# Mutating a minibinder against an Mth938-like protein

The target was an Mth938-like domain-containing protein from Sphingomonadales.

Target sequence: MALELQTGPRGVHRIDAIRGGRFVVAGEARAASILIWPGGVQDAGDTLDLDAFGPLLALDPAREILLVGTGAALRWPDQVLLDALAAKGAGVDVMTSQHAARTYNVLAGEGRLVGALLLGLGA

Starting binder sequence: NIKEILKNPHFQIIFEALVRSEGKDSFKEIVSERFGLSIEESEPLVDEMYKYYKENGSFSKLLNQ

Backbone model:
């Protein structure tokens, strides 16, 4: 079953709020780091490597934009990661997770092919 | 120096989306954080980008020079 068939217009996943350092998606406060795209959301680990982006890189159609949310403070990922993501054809940008969440919502709400890995904000 | 900011094509997409939905204030914070500028330093850059975009409808002419 494809997520797209079940996520029509009302199924655009967005970050509804940030509460107590947690991302709220579809009324549920997530544990920590997440992967999010219009068709879904997954819990993520706390590493920024190419494998962590696997679910986003596997999407069809491919993402136009990948957002790297580095947590509560901006931290530049390893350049090897950024180069590898760009080689997959996506535009890649790096932000704090708070800014990435807002940017994701706007892009997803406009129907762009966006995905984000948002590292947790901590407690 | 808006040309350097806009050399990343995905940044144009992000700018356009944020300006249409939330206005330029959200983008000022992103520029400030991304480039290590104070809000005061980023404000004229974002204002210039906003004015250019409103007058021209895109950044294509600027980036193709």

All structures and mutation effects described here were predicted by computer, not measured.

## 1. E33->L/R34->E

In the binder's third helix, E33 hydrogen-bonded to target T96 and H99, while R34 lay against target W76 and formed a salt bridge with D93. With leucine and glutamate in their places, predicted affinity fell. The model could no longer place the binder reliably. Glutamate may have repelled D93, and leucine cannot make side-chain hydrogen bonds, so either could have been responsible.

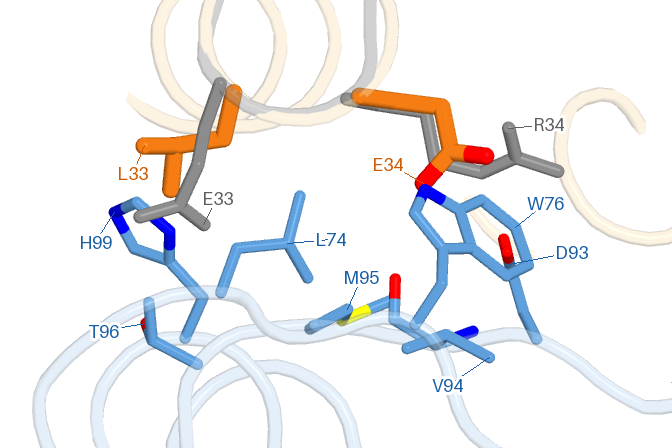
E33->L/R34->E overlaid on the earlier pose, with old side chains gray, new ones orange, and target residues including W76, D93, T96 and H99 blue. Each close-up shows one of several predicted models, with close polar atoms joined by dashes; the text follows the consensus of the predictions, so the two can differ.

## 2. I30->V/E33->Y

Binder I30 and E33 both rested on target H99, with E33 also reaching T96. Shortening the first and making the second aromatic was disfavored by the calculation. The binding geometry became uncertain, leaving no dependable contacts to explain why.

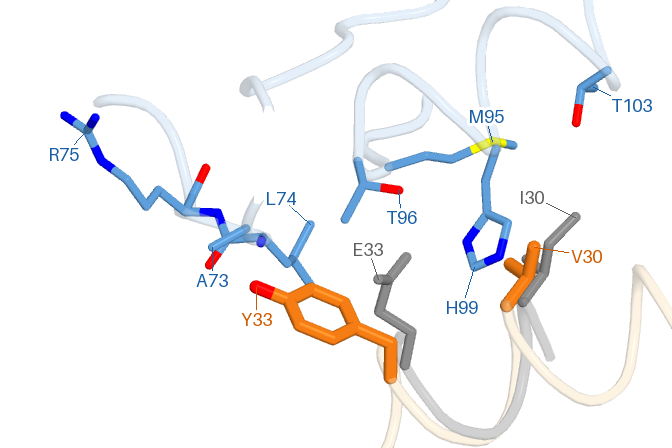
I30->V/E33->Y overlaid on the earlier pose, near target M95, T96 and H99.

## 3. E22->V

Binder E22, in a loop, touched target V106. Swapping it for valine left predicted affinity about the same, and the starting design stayed. V22 leaned on target R102 instead, apparently an even trade.

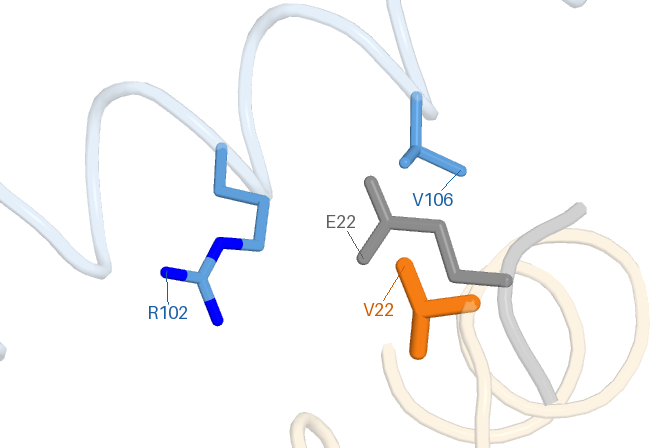
E22->V beside target R102 and V106.

## 4. L18->W/E22->L

This candidate replaced two binder residues that contacted target V106: L18, in the second helix, and E22. The modelled interaction was essentially unchanged, and neither mutation was kept. W18 reached target M95 and hydrogen-bonded to T103, while L22 only grazed R102. Binder I14 lost its contact with T103, so gains and losses may have cancelled.

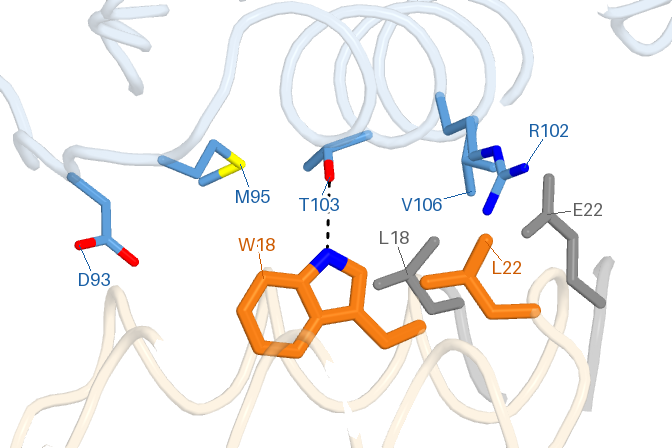
L18->W/E22->L near target M95, R102, T103 and V106.

## 5. R34->A

Alanine removed the long, charged side chain through which binder R34 met target W76 and D93. The modelled interaction got weaker, and no trustworthy pose emerged. This single change suggested that the salt bridge, the packing against tryptophan, or both helped anchor the binder.

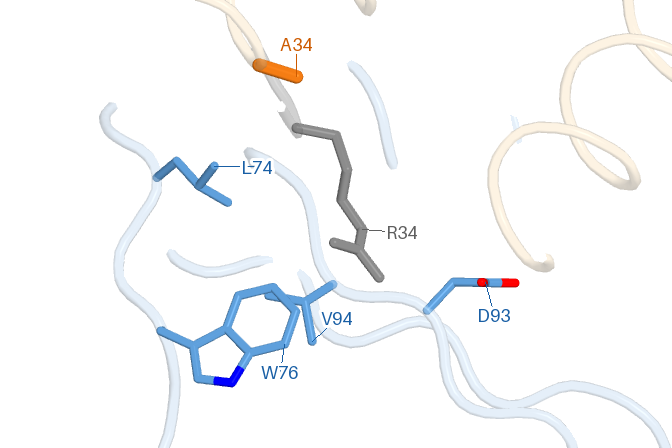
R34->A facing target W76 and D93.

## 6. L18->Y/E33->D

Binder L18, against target V106, became tyrosine, and E33, bonded to target T96 and H99, became the shorter aspartate. Predicted affinity rose sharply, making this the best design so far.

Y18 packed against target R102 and T103 and hydrogen-bonded to both the side chain and backbone of T103. D33 merely brushed target L74, T96 and H99. Tyrosine's ring and hydroxyl offer a plausible explanation, combining packing with polar bonds, but the two mutations were not tested separately.

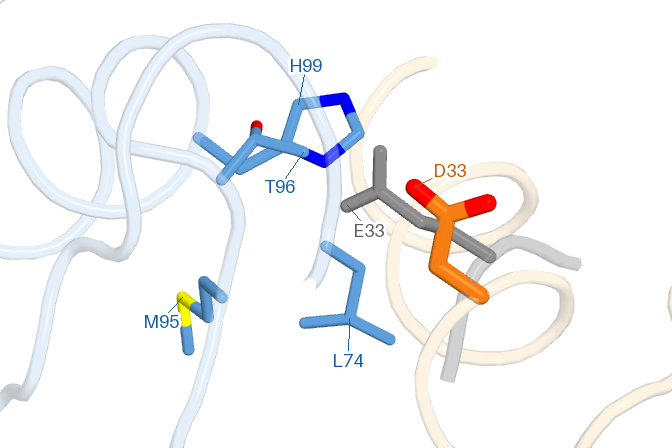
E33->D near target L74, T96 and H99.

## 7. S26->T

Binder S26, in the third helix, touched and hydrogen-bonded to target R102. Threonine, which keeps the hydroxyl and adds a methyl group, was favored by the calculation and carried forward. T26 retained both interactions, while binder E29 gained packing with target H99 and binder I30 with target M95. The extra bulk may have subtly adjusted how the helix sat.

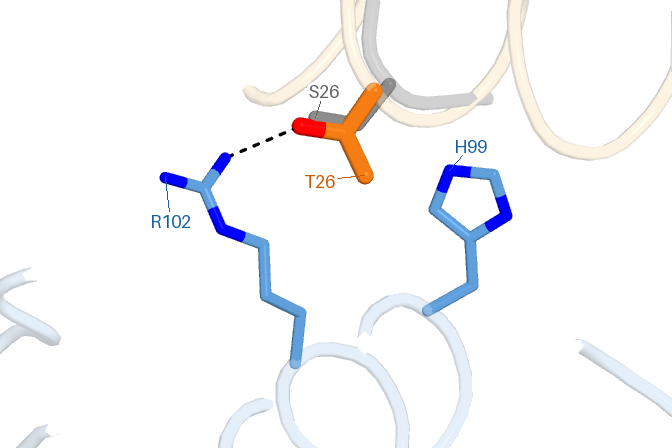
S26->T beside target H99 and R102.

## 8. R34->P

Proline replaced binder R34, which still engaged target W76 and D93. By the model, this candidate was far less likely to bind, and its position on the target was unresolved. Besides removing arginine's contacts, proline probably disturbed the third helix, since it lacks a backbone amide hydrogen.

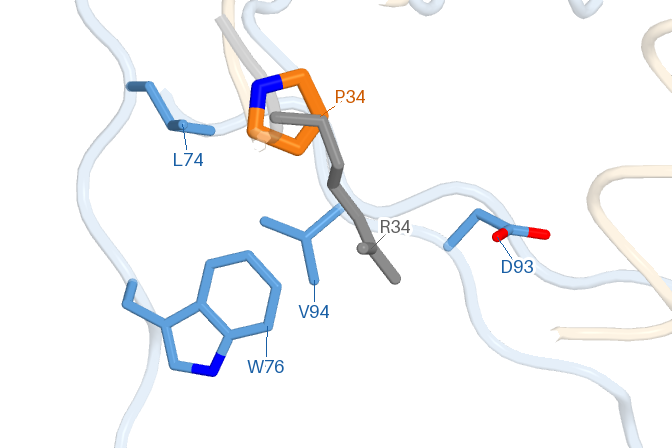
R34->P near target W76 and D93.

## 9. A17->Y

Binder A17, in the second helix, sat just within reach of target V106, L107 and E110. With tyrosine there, predicted affinity fell steeply. Y17 contacted V106, but the binder shifted, and its H10 lost hold of target G91 and V92. The ring was probably too large for the original arrangement.

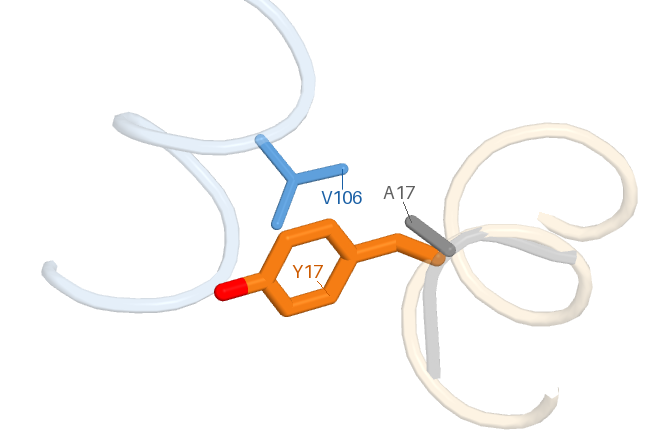
A17->Y beside target V106, with the old binder overlaid on the new pose.

## 10. R20->Y

Binder R20 formed a salt bridge with target E110, although it also lay near the positively charged R112. Changing it to tyrosine weakened the modelled interaction. Y20 found no stable partner, suggesting that the salt bridge was worth more than any relief from repulsion.

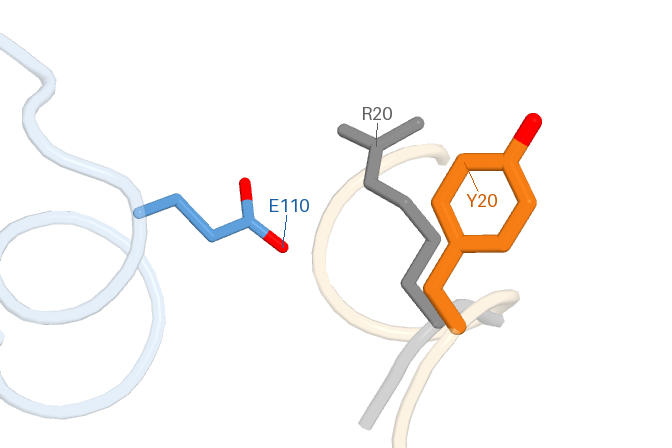
R20->Y near target E110.

## 11. Y18->G

Glycine stripped away the side chain with which binder Y18 packed against and hydrogen-bonded to target T103. The calculation strongly disfavored this and gave no reliable pose. That supported an important role for the tyrosine, though glycine may also have loosened the helix.

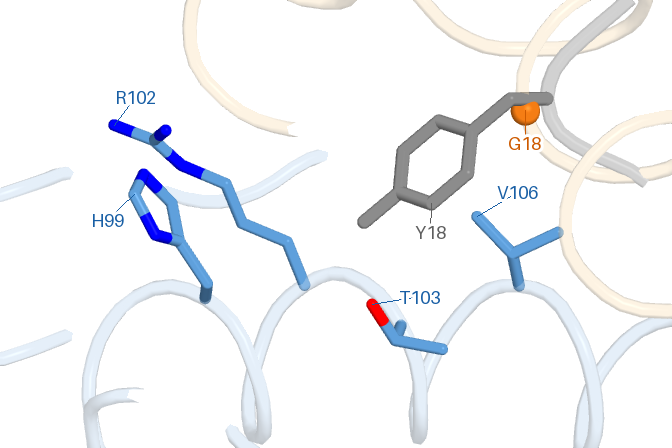
Y18->G facing target R102, T103 and V106.

## 12. R34->L

This candidate put an uncharged, helix-friendly leucine where binder R34 met target W76 and D93. Predicted affinity dropped. L34 settled against target D93 and M95, but without the salt bridge or the W76 contact. Hydrophobic packing alone seemed an inadequate substitute.

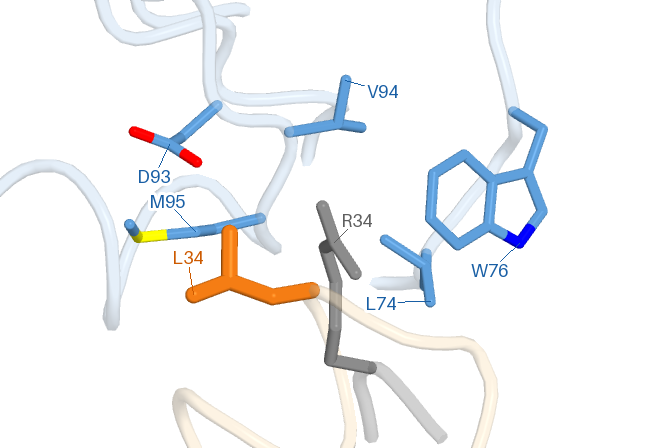
R34->L among target W76, D93 and M95.

## 13. I14->M/T26->E

Binder I14, resting on target T103, became methionine, and T26, hydrogen-bonded to target R102, became glutamate. The modelled interaction got much weaker. M14 still touched T103, while E26 touched R102 with neither a hydrogen bond nor a salt bridge. The packing that binder E29 and I30 had gained in candidate 7 disappeared. Those losses may have mattered, but methionine's different shape could also have contributed.

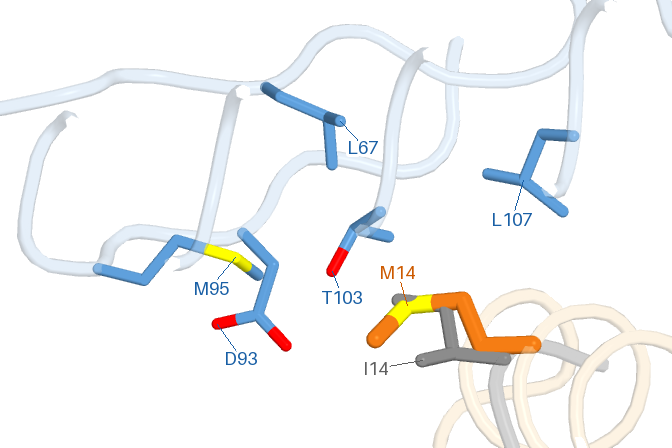
I14->M near target M95, T103 and L107.

## 14. H10->A

Binder H10, early in the second helix, lay along target strand residues G91, V92 and D93 and hydrogen-bonded to the V92 backbone. Trimming it to alanine raised predicted affinity, giving a new best design so far. A10 still packed against G91 and V92, and binder N8 now supplied a hydrogen bond to the V92 backbone. The smaller side chain probably let that loop residue approach the strand.

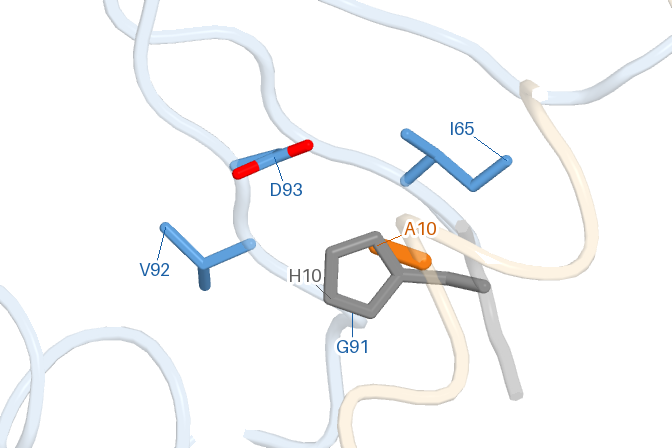
H10->A beside target G91, V92 and D93.

## 15. P9->G

Binder P9, at the start of the second helix, made no consistent contact with the target. Glycine there made binding less likely by the model. G9 had no steady partner either, so contacts did not explain the result. Proline's rigidity may have helped position the neighboring N8 and A10.

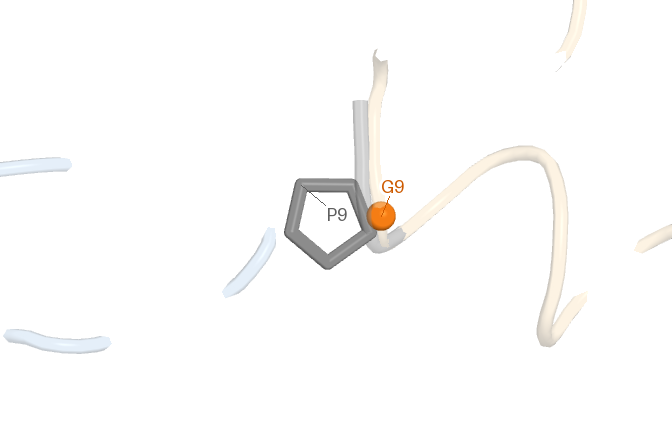
P9->G, with no target residue close enough to be drawn.

## 16. K7->R/N8->Q

Binder K7, in the first helix, had no lasting target contact, whereas N8 bonded to the backbone of target V92. Each was replaced with a chemically similar residue, and predicted affinity fell sharply. R7 remained unengaged, and Q8 only skimmed target D93. The missing backbone bond was a likely cause, though this pair alone could not establish that.

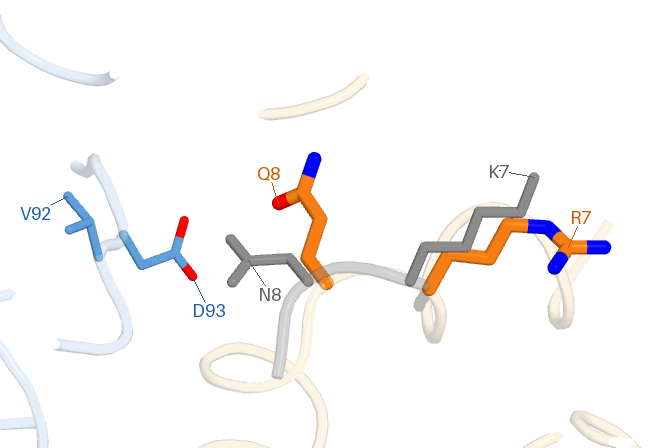
K7->R/N8->Q near target V92 and D93.

## 17. N8->Q

Here binder N8, the hydrogen-bond partner of target V92, became glutamine while K7 stayed. The modelled interaction became far weaker, showing that this mutation sufficed for a large loss. Q8 lacked the backbone bond and scarcely reached target W76. Its extra methylene probably carried the amide out of bonding position.

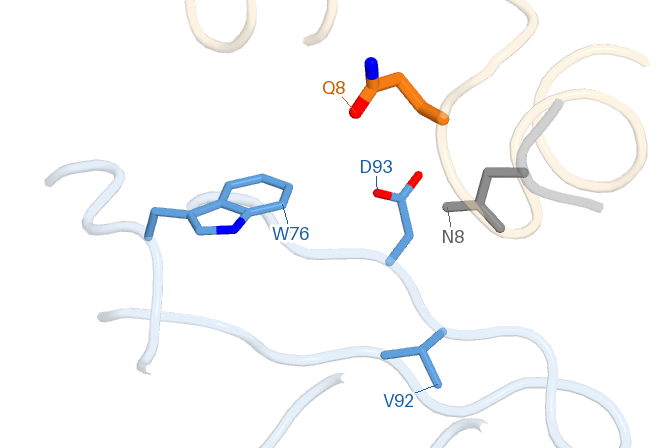
N8->Q near target W76, V92 and D93.

## The final design

The best design overall was candidate 14, which carried H10->A/L18->Y/S26->T/E33->D. Its predicted affinity was far above that of the start, and its interface was modelled with confidence.

Final binder sequence: NIKEILKNPAFQIIFEAYVRSEGKDTFKEIVSDRFGLSIEESEPLVDEMYKYYKENGSFSKLLNQ

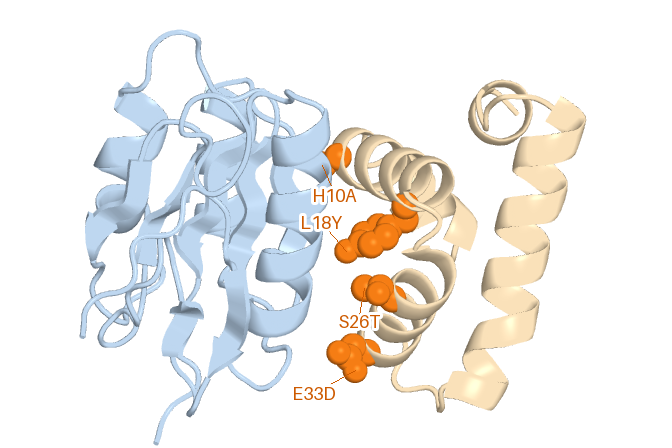
The final complex, with the target pale blue, the binder pale orange, and side chains that differ from the start as orange spheres.

## What this target wants from a binder

The predictions favored well-placed polar groups around a patch of hydrophobic packing. Binder N8 bonded to the backbone of target V92, and binder Y18 to target T103. Binder arginines 20 and 34 paired with target E110 and D93, respectively, with R34 also lying against W76. Binder isoleucines supplied packing: I13 against target I65 and R112, I14 against D93 and T103, and I30 against H99.

The calculation also preferred small alanines at binder positions 10 and 17, and threonine at 26, although T26 was not a steady contact in the final model. Binder E29 and D33 hydrogen-bonded to target H99, and E29 formed a salt bridge with R102, but neither one's contribution was isolated.

By the model, the changes to avoid in the binder were replacing R20 or R34, adding a bulky ring at 17, putting glycine at 9 or 18, and lengthening N8 by even one carbon.